# Editing a nanobody against a Sphingomonas toxin

Target, a toxin from an unclassified Sphingomonas, possibly one domain of it: MSLELKFAKRAEDDLQQIWRYSAIEWGVEQADAYITGMRARCMLLCDNPALGPERFYGRRALRRWPAGSHILYYRIEGRRVRVVRILHSAMDPRRHLS

Starting nanobody: QVQLVESGGGLVQPGGSLRLSCAASGFTLSLFGMGWFRQDPGKEREFVAALSSLDGSPAYADSVKGRFTISRDNAKNTLYLQMNNPKPEDTAVYYCARGFGWSITFSEDKVYYWGQGTQVTVSS

Backbone model:
Amino acid sequence: MSLELKFAKRAEDDLQQIWRYSAIEWGVEQADAYITGMRARCMLLCDNPALGPERFYGRRALRRWPAGSHILYYRIEGRRVRVVRILHSAMDPRRHLS
Amino acid sequence: QVQLVESGGGLVQPGGSLRLSCAASGFTLSLFGMGWFRQDPGKEREFVAALSSLDGSPAYADSVKGRFTISRDNAKNTLYLQMNNPKPEDTAVYYCARGFGWSITFSEDKVYYWGQGTQVTVSS
Repeated sequence: MSLELKFAKRAEDDLQQIWRYSAIEWGVEQADAYITGMRARCMLLCDNPALGPERFYGRRALRRWPAGSHILYYRIEGRRVRVVRILHSAMDPRRHLS
Repeated sequence: QVQLVESGGGLVQPGGSLRLSCAASGFTLSLFGMGWFRQDPGKEREFVAALSSLDGSPAYADSVKGRFTISRDNAKNTLYLQMNNPKPEDTAVYYCARGFGWSITFSEDKVYYWGQGTQVTVSS
């Protein structure tokens, strides 16, 4: 039984910036393919929400799950998975989570 | 190559109906946020309706709620706008639009691809 997928506004902004960057660097077809792959990784979490290990960032507990060169940061909220941020794997999450 | 081709525009009487189509090519329509905007000459484009790629839920501008219905046919890779009970103020060029990702949070600055537009004229 799959959970519902939701995005925080900041995560939607992250997704748009990732697409823009990818389109500029590698072209629209590659950007579309990358985003489609990310969607598939998100759907895995909806089927198996505990796949990503939990980490603490100050007092916040978030799960993390790799998607290409990025990490999905998310919570399980009842019957849904809420993606709160999508950050490049080289970024320090403590500086970018709020 | 991404293309959006609108069709089905024309002249309609108030209280009638008209269905707009947007044939998409170069991408799978159901994986991206899709919507309709409209524009009067000399004005900015105005949001009409959008369809979420995540759960298929629609969103509408207040001015069209209850009268217009957005839908899609995934097998035909086509987006629709069913316009029931149109009013003269619905006269505009209607544009099919695709955003950057699979979200339905649409504003004009989040649209990456536009169709060429199709004219709808509601007689007064």

The target site combines helical residues, including E12, Q16, W19, R20, V28, D32, I35 and R39, with strand residues E4, L5 and F7. The nanobody meets it through its three binding loops, CDR1 to CDR3. Numbering is sequential along each chain, and every edit is to the nanobody. All structures and binding outcomes here are computed, with nothing measured. The starting sequence is the first lead.

## Design 1

Problem: What do K110N and Y112H in CDR3 do?

Solution: The calculation strongly disfavors them. K110 lies against target Q16, near the like-charged K9, and Y112 rests on target W19 and V28. Removing possible repulsion may not repay the lost packing, but the variant has no reliable pose to check.

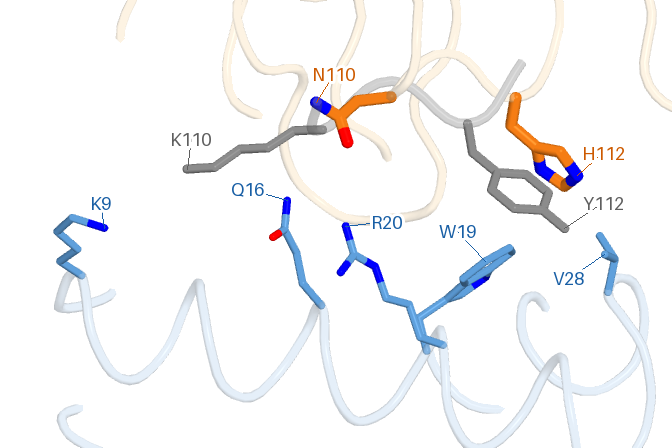
K110N and Y112H near target K9, Q16, W19, R20 and V28, with old side chains gray, new ones orange and target residues blue. In every panel, a dashed line is a polar contact in that particular model; the description keeps to bonds found in a majority of the models.

## Design 2

Problem: How does F27W in CDR1 fare with D55S in CDR2 and S103G in CDR3?

Solution: Weaker binding is predicted. F27 only grazes target D32. Serine removes a negative charge near target E4, but glycine gives up the hydroxyl of S103, which hydrogen-bonds to target E12. The new pose is uncertain, leaving the cause open.

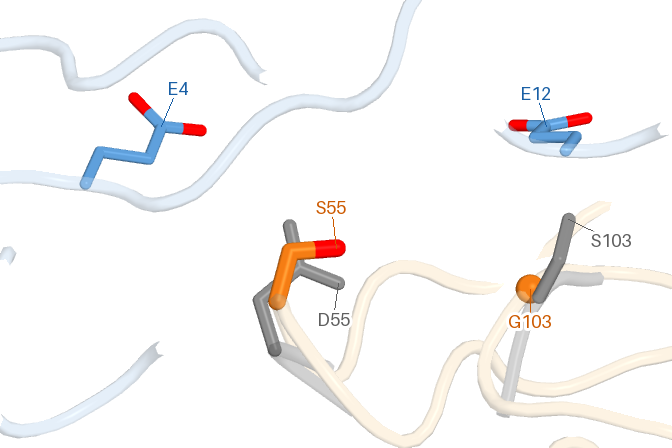
D55S and S103G beside target E4 and E12.

## Design 3

Problem: What if F27W accompanies R98N in CDR3?

Solution: This design is predicted to bind far more weakly. R98 forms a salt bridge with target D32 that neutral asparagine cannot reproduce. That is a plausible cost, though no dependable pose emerges and the bulkier W27 may contribute.

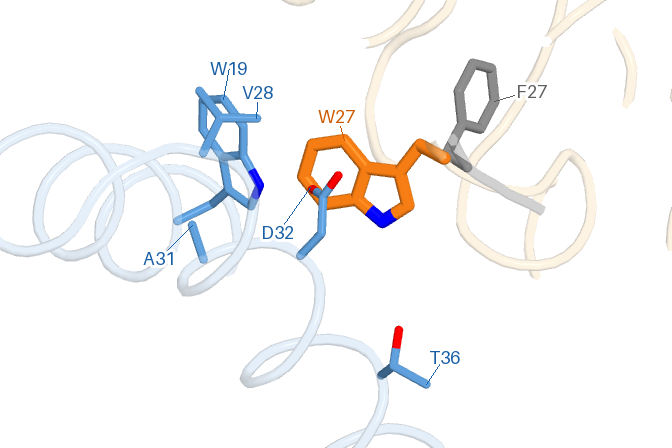
F27W, laid onto the earlier design's pose, near target W19, V28, D32 and T36.

## Design 4

Problem: What follows from S53Q in CDR2 with R98A and D109W in CDR3?

Solution: The set is heavily disfavored by the calculation, and its pose is unresolved. In the current lead, S53 has a backbone hydrogen bond with target R39, and D109 brushes target R20. Alanine again removes the charge facing target D32, a suspect shared with design 3.

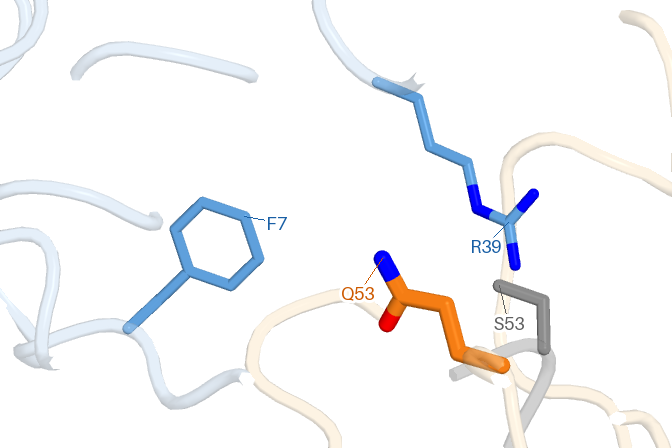
S53Q near target F7 and R39.

## Design 5

Problem: How do F100Y and Y112Q in CDR3 compare?

Solution: The calculation disfavors the pair. F100 sits against target Q16, W19 and R20, where an added hydroxyl may fit poorly. Glutamine removes the ring covering target W19 and V28. Without a trustworthy pose, neither effect can be confirmed.

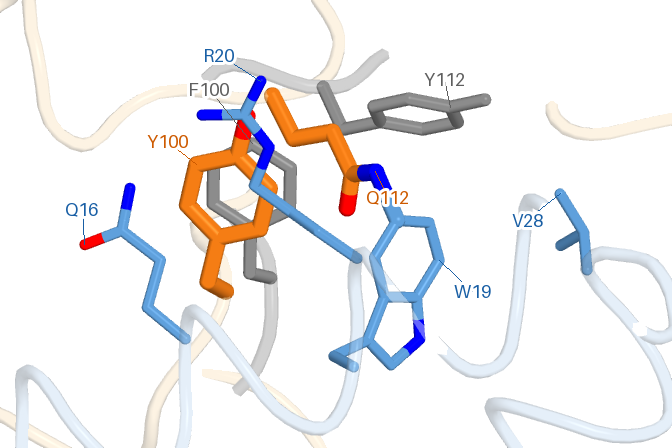
F100Y and Y112Q beside target Q16, W19, R20 and V28.

## Design 6

Problem: What happens with W102F and Y112N in CDR3?

Solution: Tighter binding is predicted, and this becomes the current lead. F102 keeps tryptophan's contacts with target F7, L15, I35 and R39, dropping M38. N112 retains target W19 but releases V28. Meanwhile, L54 gains target L5, and D109 gains a backbone hydrogen bond with target Q16. The smaller side chains may let the loops settle better against this largely hydrophobic patch.

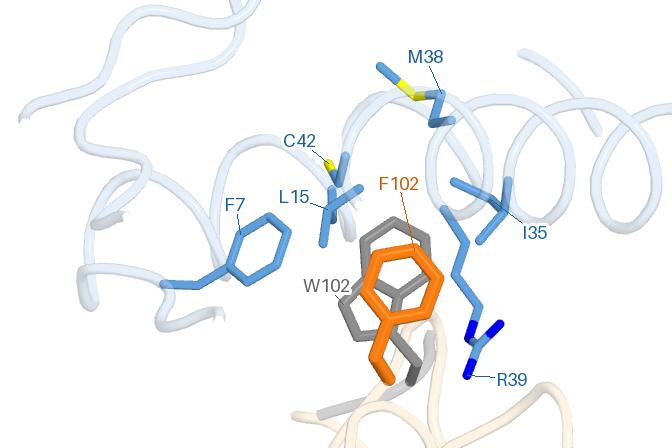
W102F among target F7, L15, I35, M38, R39 and C42.

## Design 7

Problem: Where does F32E in CDR1, together with F100Y, leave the design?

Solution: Predicted binding is much weaker, with no reliable pose. Nanobody F32 lies against target D32, so glutamate could bring two negative charges together. Tyrosine again alters the ring facing target Q16, W19 and R20.

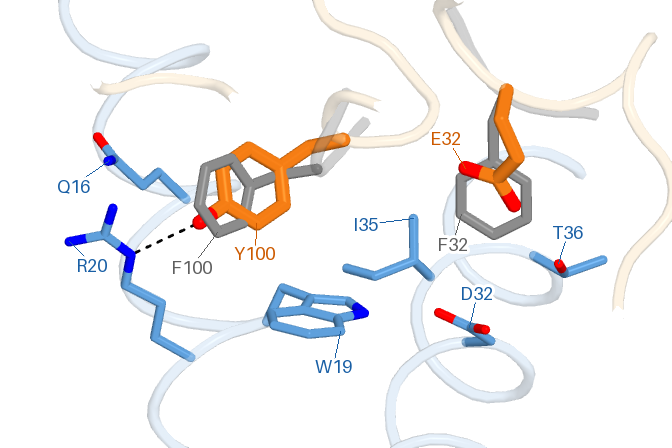
F100Y and F32E near target Q16, W19, R20, D32, I35 and T36.

## Design 8

Problem: What comes of S30E in CDR1, L54I in CDR2 and F100M in CDR3?

Solution: The calculation favors them, and all three pass into the current lead. Position 30, previously without steady contact, now grazes target R39. I54 keeps target L5 and F7, while M100 keeps target Q16, W19 and R20. F32 gains target I35, and D109 adds a backbone hydrogen bond with target R20. Flexible methionine may follow this surface better than a ring, though the credit is shared.

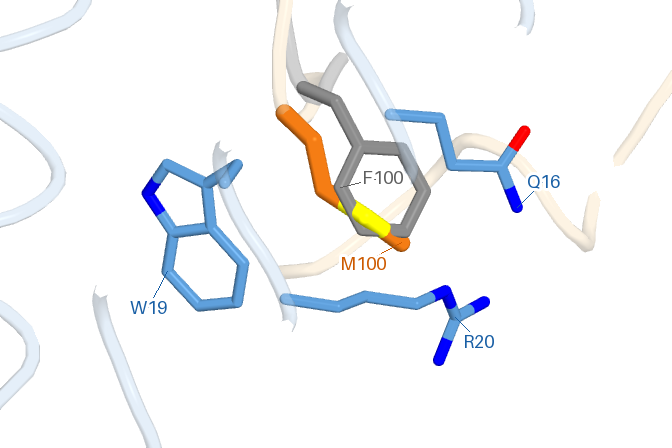
F100M against target Q16, W19 and R20.

## Design 9

Problem: What is the effect of S53Q and D55V in CDR2?

Solution: They are predicted to weaken binding greatly. Q53 hydrogen-bonds to target R39 in place of the earlier backbone bond. V55 skims target E4 and L5, where aspartate had no steady contact. S103 and T105 engage target E12, but F32 loses target I35. These mixed changes do not explain so large a drop.

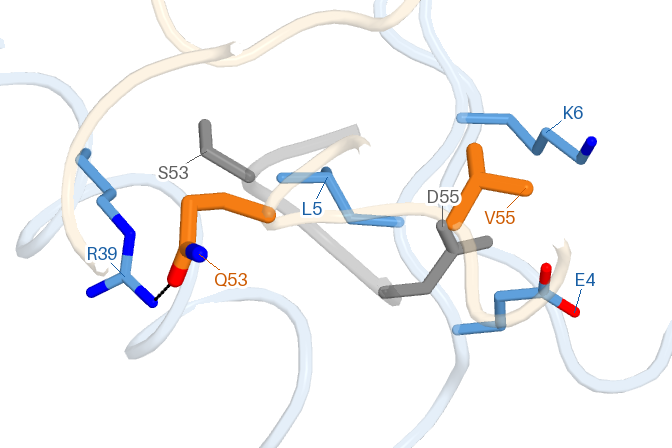
S53Q and D55V near target E4, L5, K6 and R39.

## Design 10

Problem: How does I54Y fare alongside the reversal M100F?

Solution: The calculation strongly disfavors this design. Y54 keeps target L5 but loses F7, and F100 keeps target Q16 and W19 but loses R20. Also gone are F32's contact with target I35 and D109's bond to target R20. The rigid rings may hold the loops away from their partners.

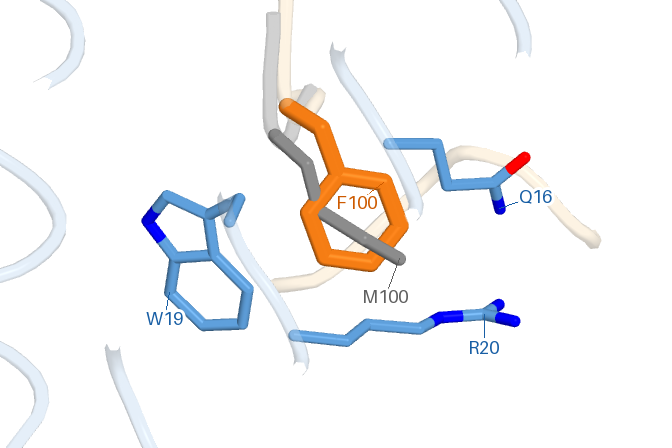
M100F beside target Q16, W19 and R20.

## Design 11

Problem: What do S57K in CDR2 and S103R in CDR3 change?

Solution: Predicted binding is essentially unchanged, so the current lead stays. K57 brushes target E4, where serine had no steady contact. R103 turns a glancing contact with target E12 into packing and a salt bridge. The cost of stripping water from these charges may offset their attraction.

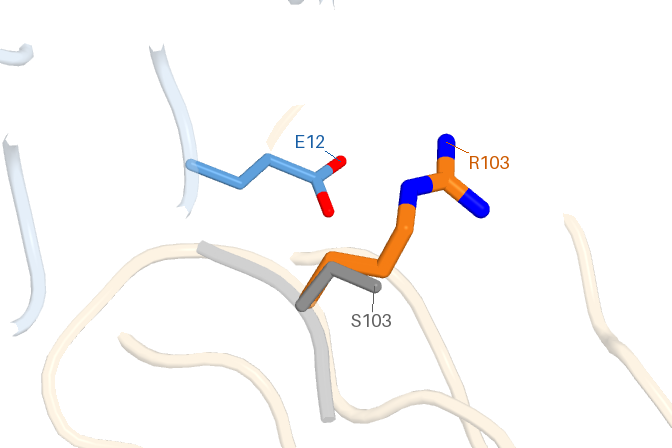
S103R beside target E12.

## Design 12

Problem: What if M100F is paired with F32Y?

Solution: Far weaker binding is predicted, and the pose is uncertain. F32 rests on target D32, I35 and T36, perhaps with little room for a hydroxyl. The ring at 100 again displaces methionine from target Q16, W19 and R20.

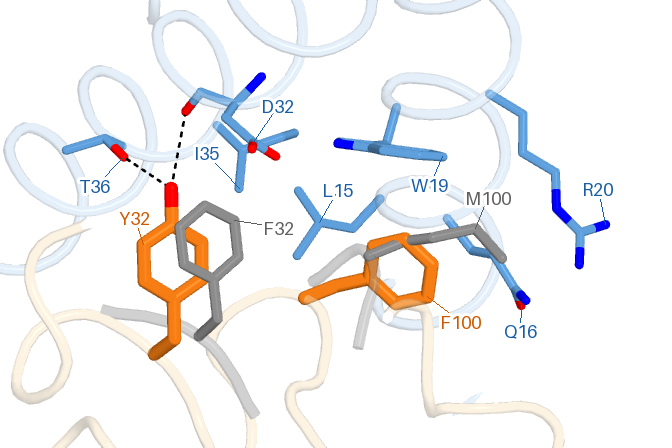
M100F and F32Y near target Q16, W19, R20, D32, I35 and T36.

## Design 13

Problem: How do G101E and D109Y in CDR3 perform?

Solution: Together they are sharply disfavored by the calculation, with no dependable pose. G101 grazes target I35, and D109 has backbone hydrogen bonds with target Q16 and R20. Replacing flexible glycine or adding a large ring could distort the loop.

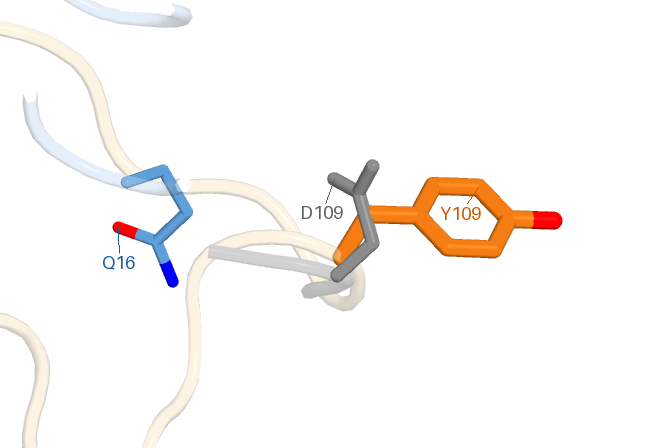
D109Y beside target Q16.

## Design 14

Problem: What results from S53D with M100W?

Solution: The pair is predicted to bind much more weakly. D53 preserves the backbone bond with target R39, while W100 keeps target Q16 and W19 but loses R20. Packing also disappears between L31 and target R39, F32 and target I35, and I54 and target F7. Such scattered losses suggest that the whole nanobody shifts, perhaps to accommodate tryptophan.

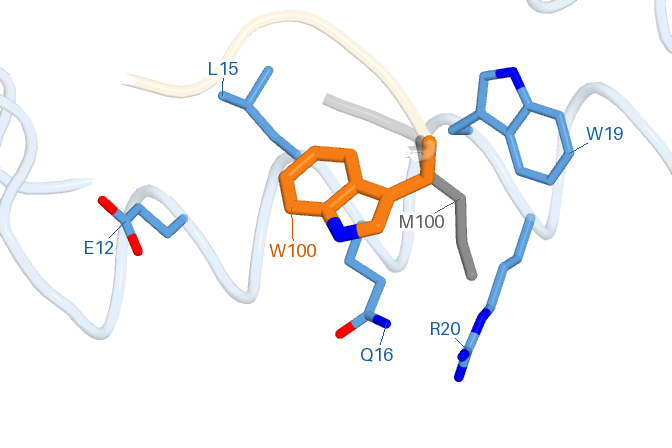
M100W near target E12, L15, Q16, W19 and R20.

## Design 15

Problem: What about D109E and Y113F in CDR3?

Solution: This design is predicted to bind more tightly and becomes the current lead. E109 retains the backbone bond with target R20 but drops the one with Q16. F113 packs against target W19 and V28, which tyrosine only brushed. Losing the hydroxyl plausibly suits these nonpolar partners, although neither edit is tested alone.

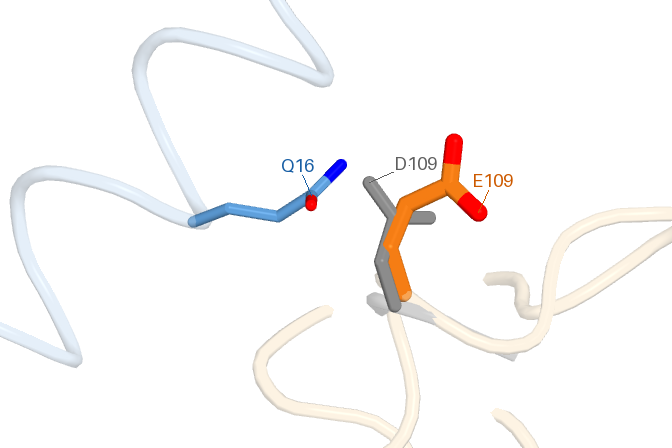
D109E beside target Q16.

## Design 16

Problem: How does F32S fare with the reversal E109D?

Solution: The calculation disfavors it by a wide margin. Serine loses F32's packing on target D32, I35 and T36, whereas D109 keeps the backbone bond with target R20. The missing ring is the likelier cause.

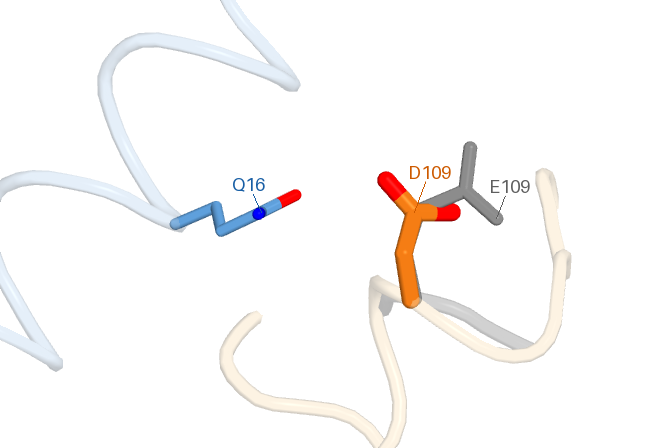
E109D beside target Q16.

## Design 17

Problem: What do I104D and the reversal F113Y do in CDR3?

Solution: Predicted binding weakens greatly. Unlike isoleucine, which has no steady contact, D104 packs and forms a salt bridge with target K6, but also approaches the like-charged E12. Y113 keeps target W19 and loses V28. F102 gains target M38 and C42, and S103 bonds to target E12, while F32 loses target I35 and E109 its bond with target R20. The new contacts apparently fail to repay the losses.

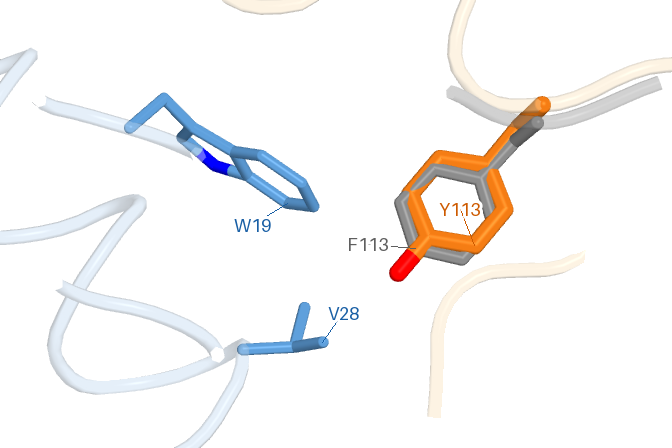
F113Y beside target W19 and V28.

## What the predictions favor

Design 15 is best overall, with a confident modelled interface and far tighter predicted binding than the start. It carries S30E, L54I, F100M, W102F, D109E, Y112N and Y113F.

Final nanobody: QVQLVESGGGLVQPGGSLRLSCAASGFTLELFGMGWFRQDPGKEREFVAALSSIDGSPAYADSVKGRFTISRDNAKNTLYLQMNNPKPEDTAVYYCARGMGFSITFSEEKVNFWGQGTQVTVSS

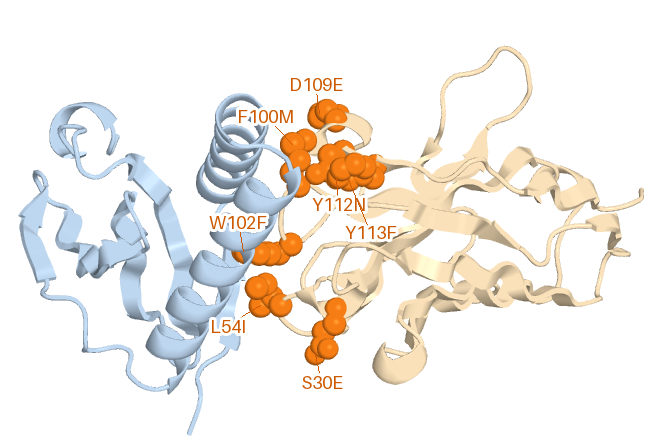
The final complex, with the target pale blue, the nanobody pale orange and side chains that differ from the start as orange spheres.

The predictions favor well-fitted hydrophobic side chains: F102 against target F7, L15, I35 and R39; F32 against target D32, I35 and T36; I54 on target L5 and F7; and flexible M100 across target Q16, W19 and R20. F113 covers target W19 and V28, with the smaller N112 also on W19.

Around this packing, the favored design pairs R98 with target D32 and K110 with target E12. S53 and E109 keep backbone hydrogen bonds with target R39 and R20, respectively.

Since edits always come in groups, the cautions are inferences. The predictions argue against removing the charge at 98, replacing phenylalanine at 32, and placing rings at 54 or 109, or at 100 once methionine is there. Extra salt bridges from 103 or 104 bring no predicted gain in the combinations tried.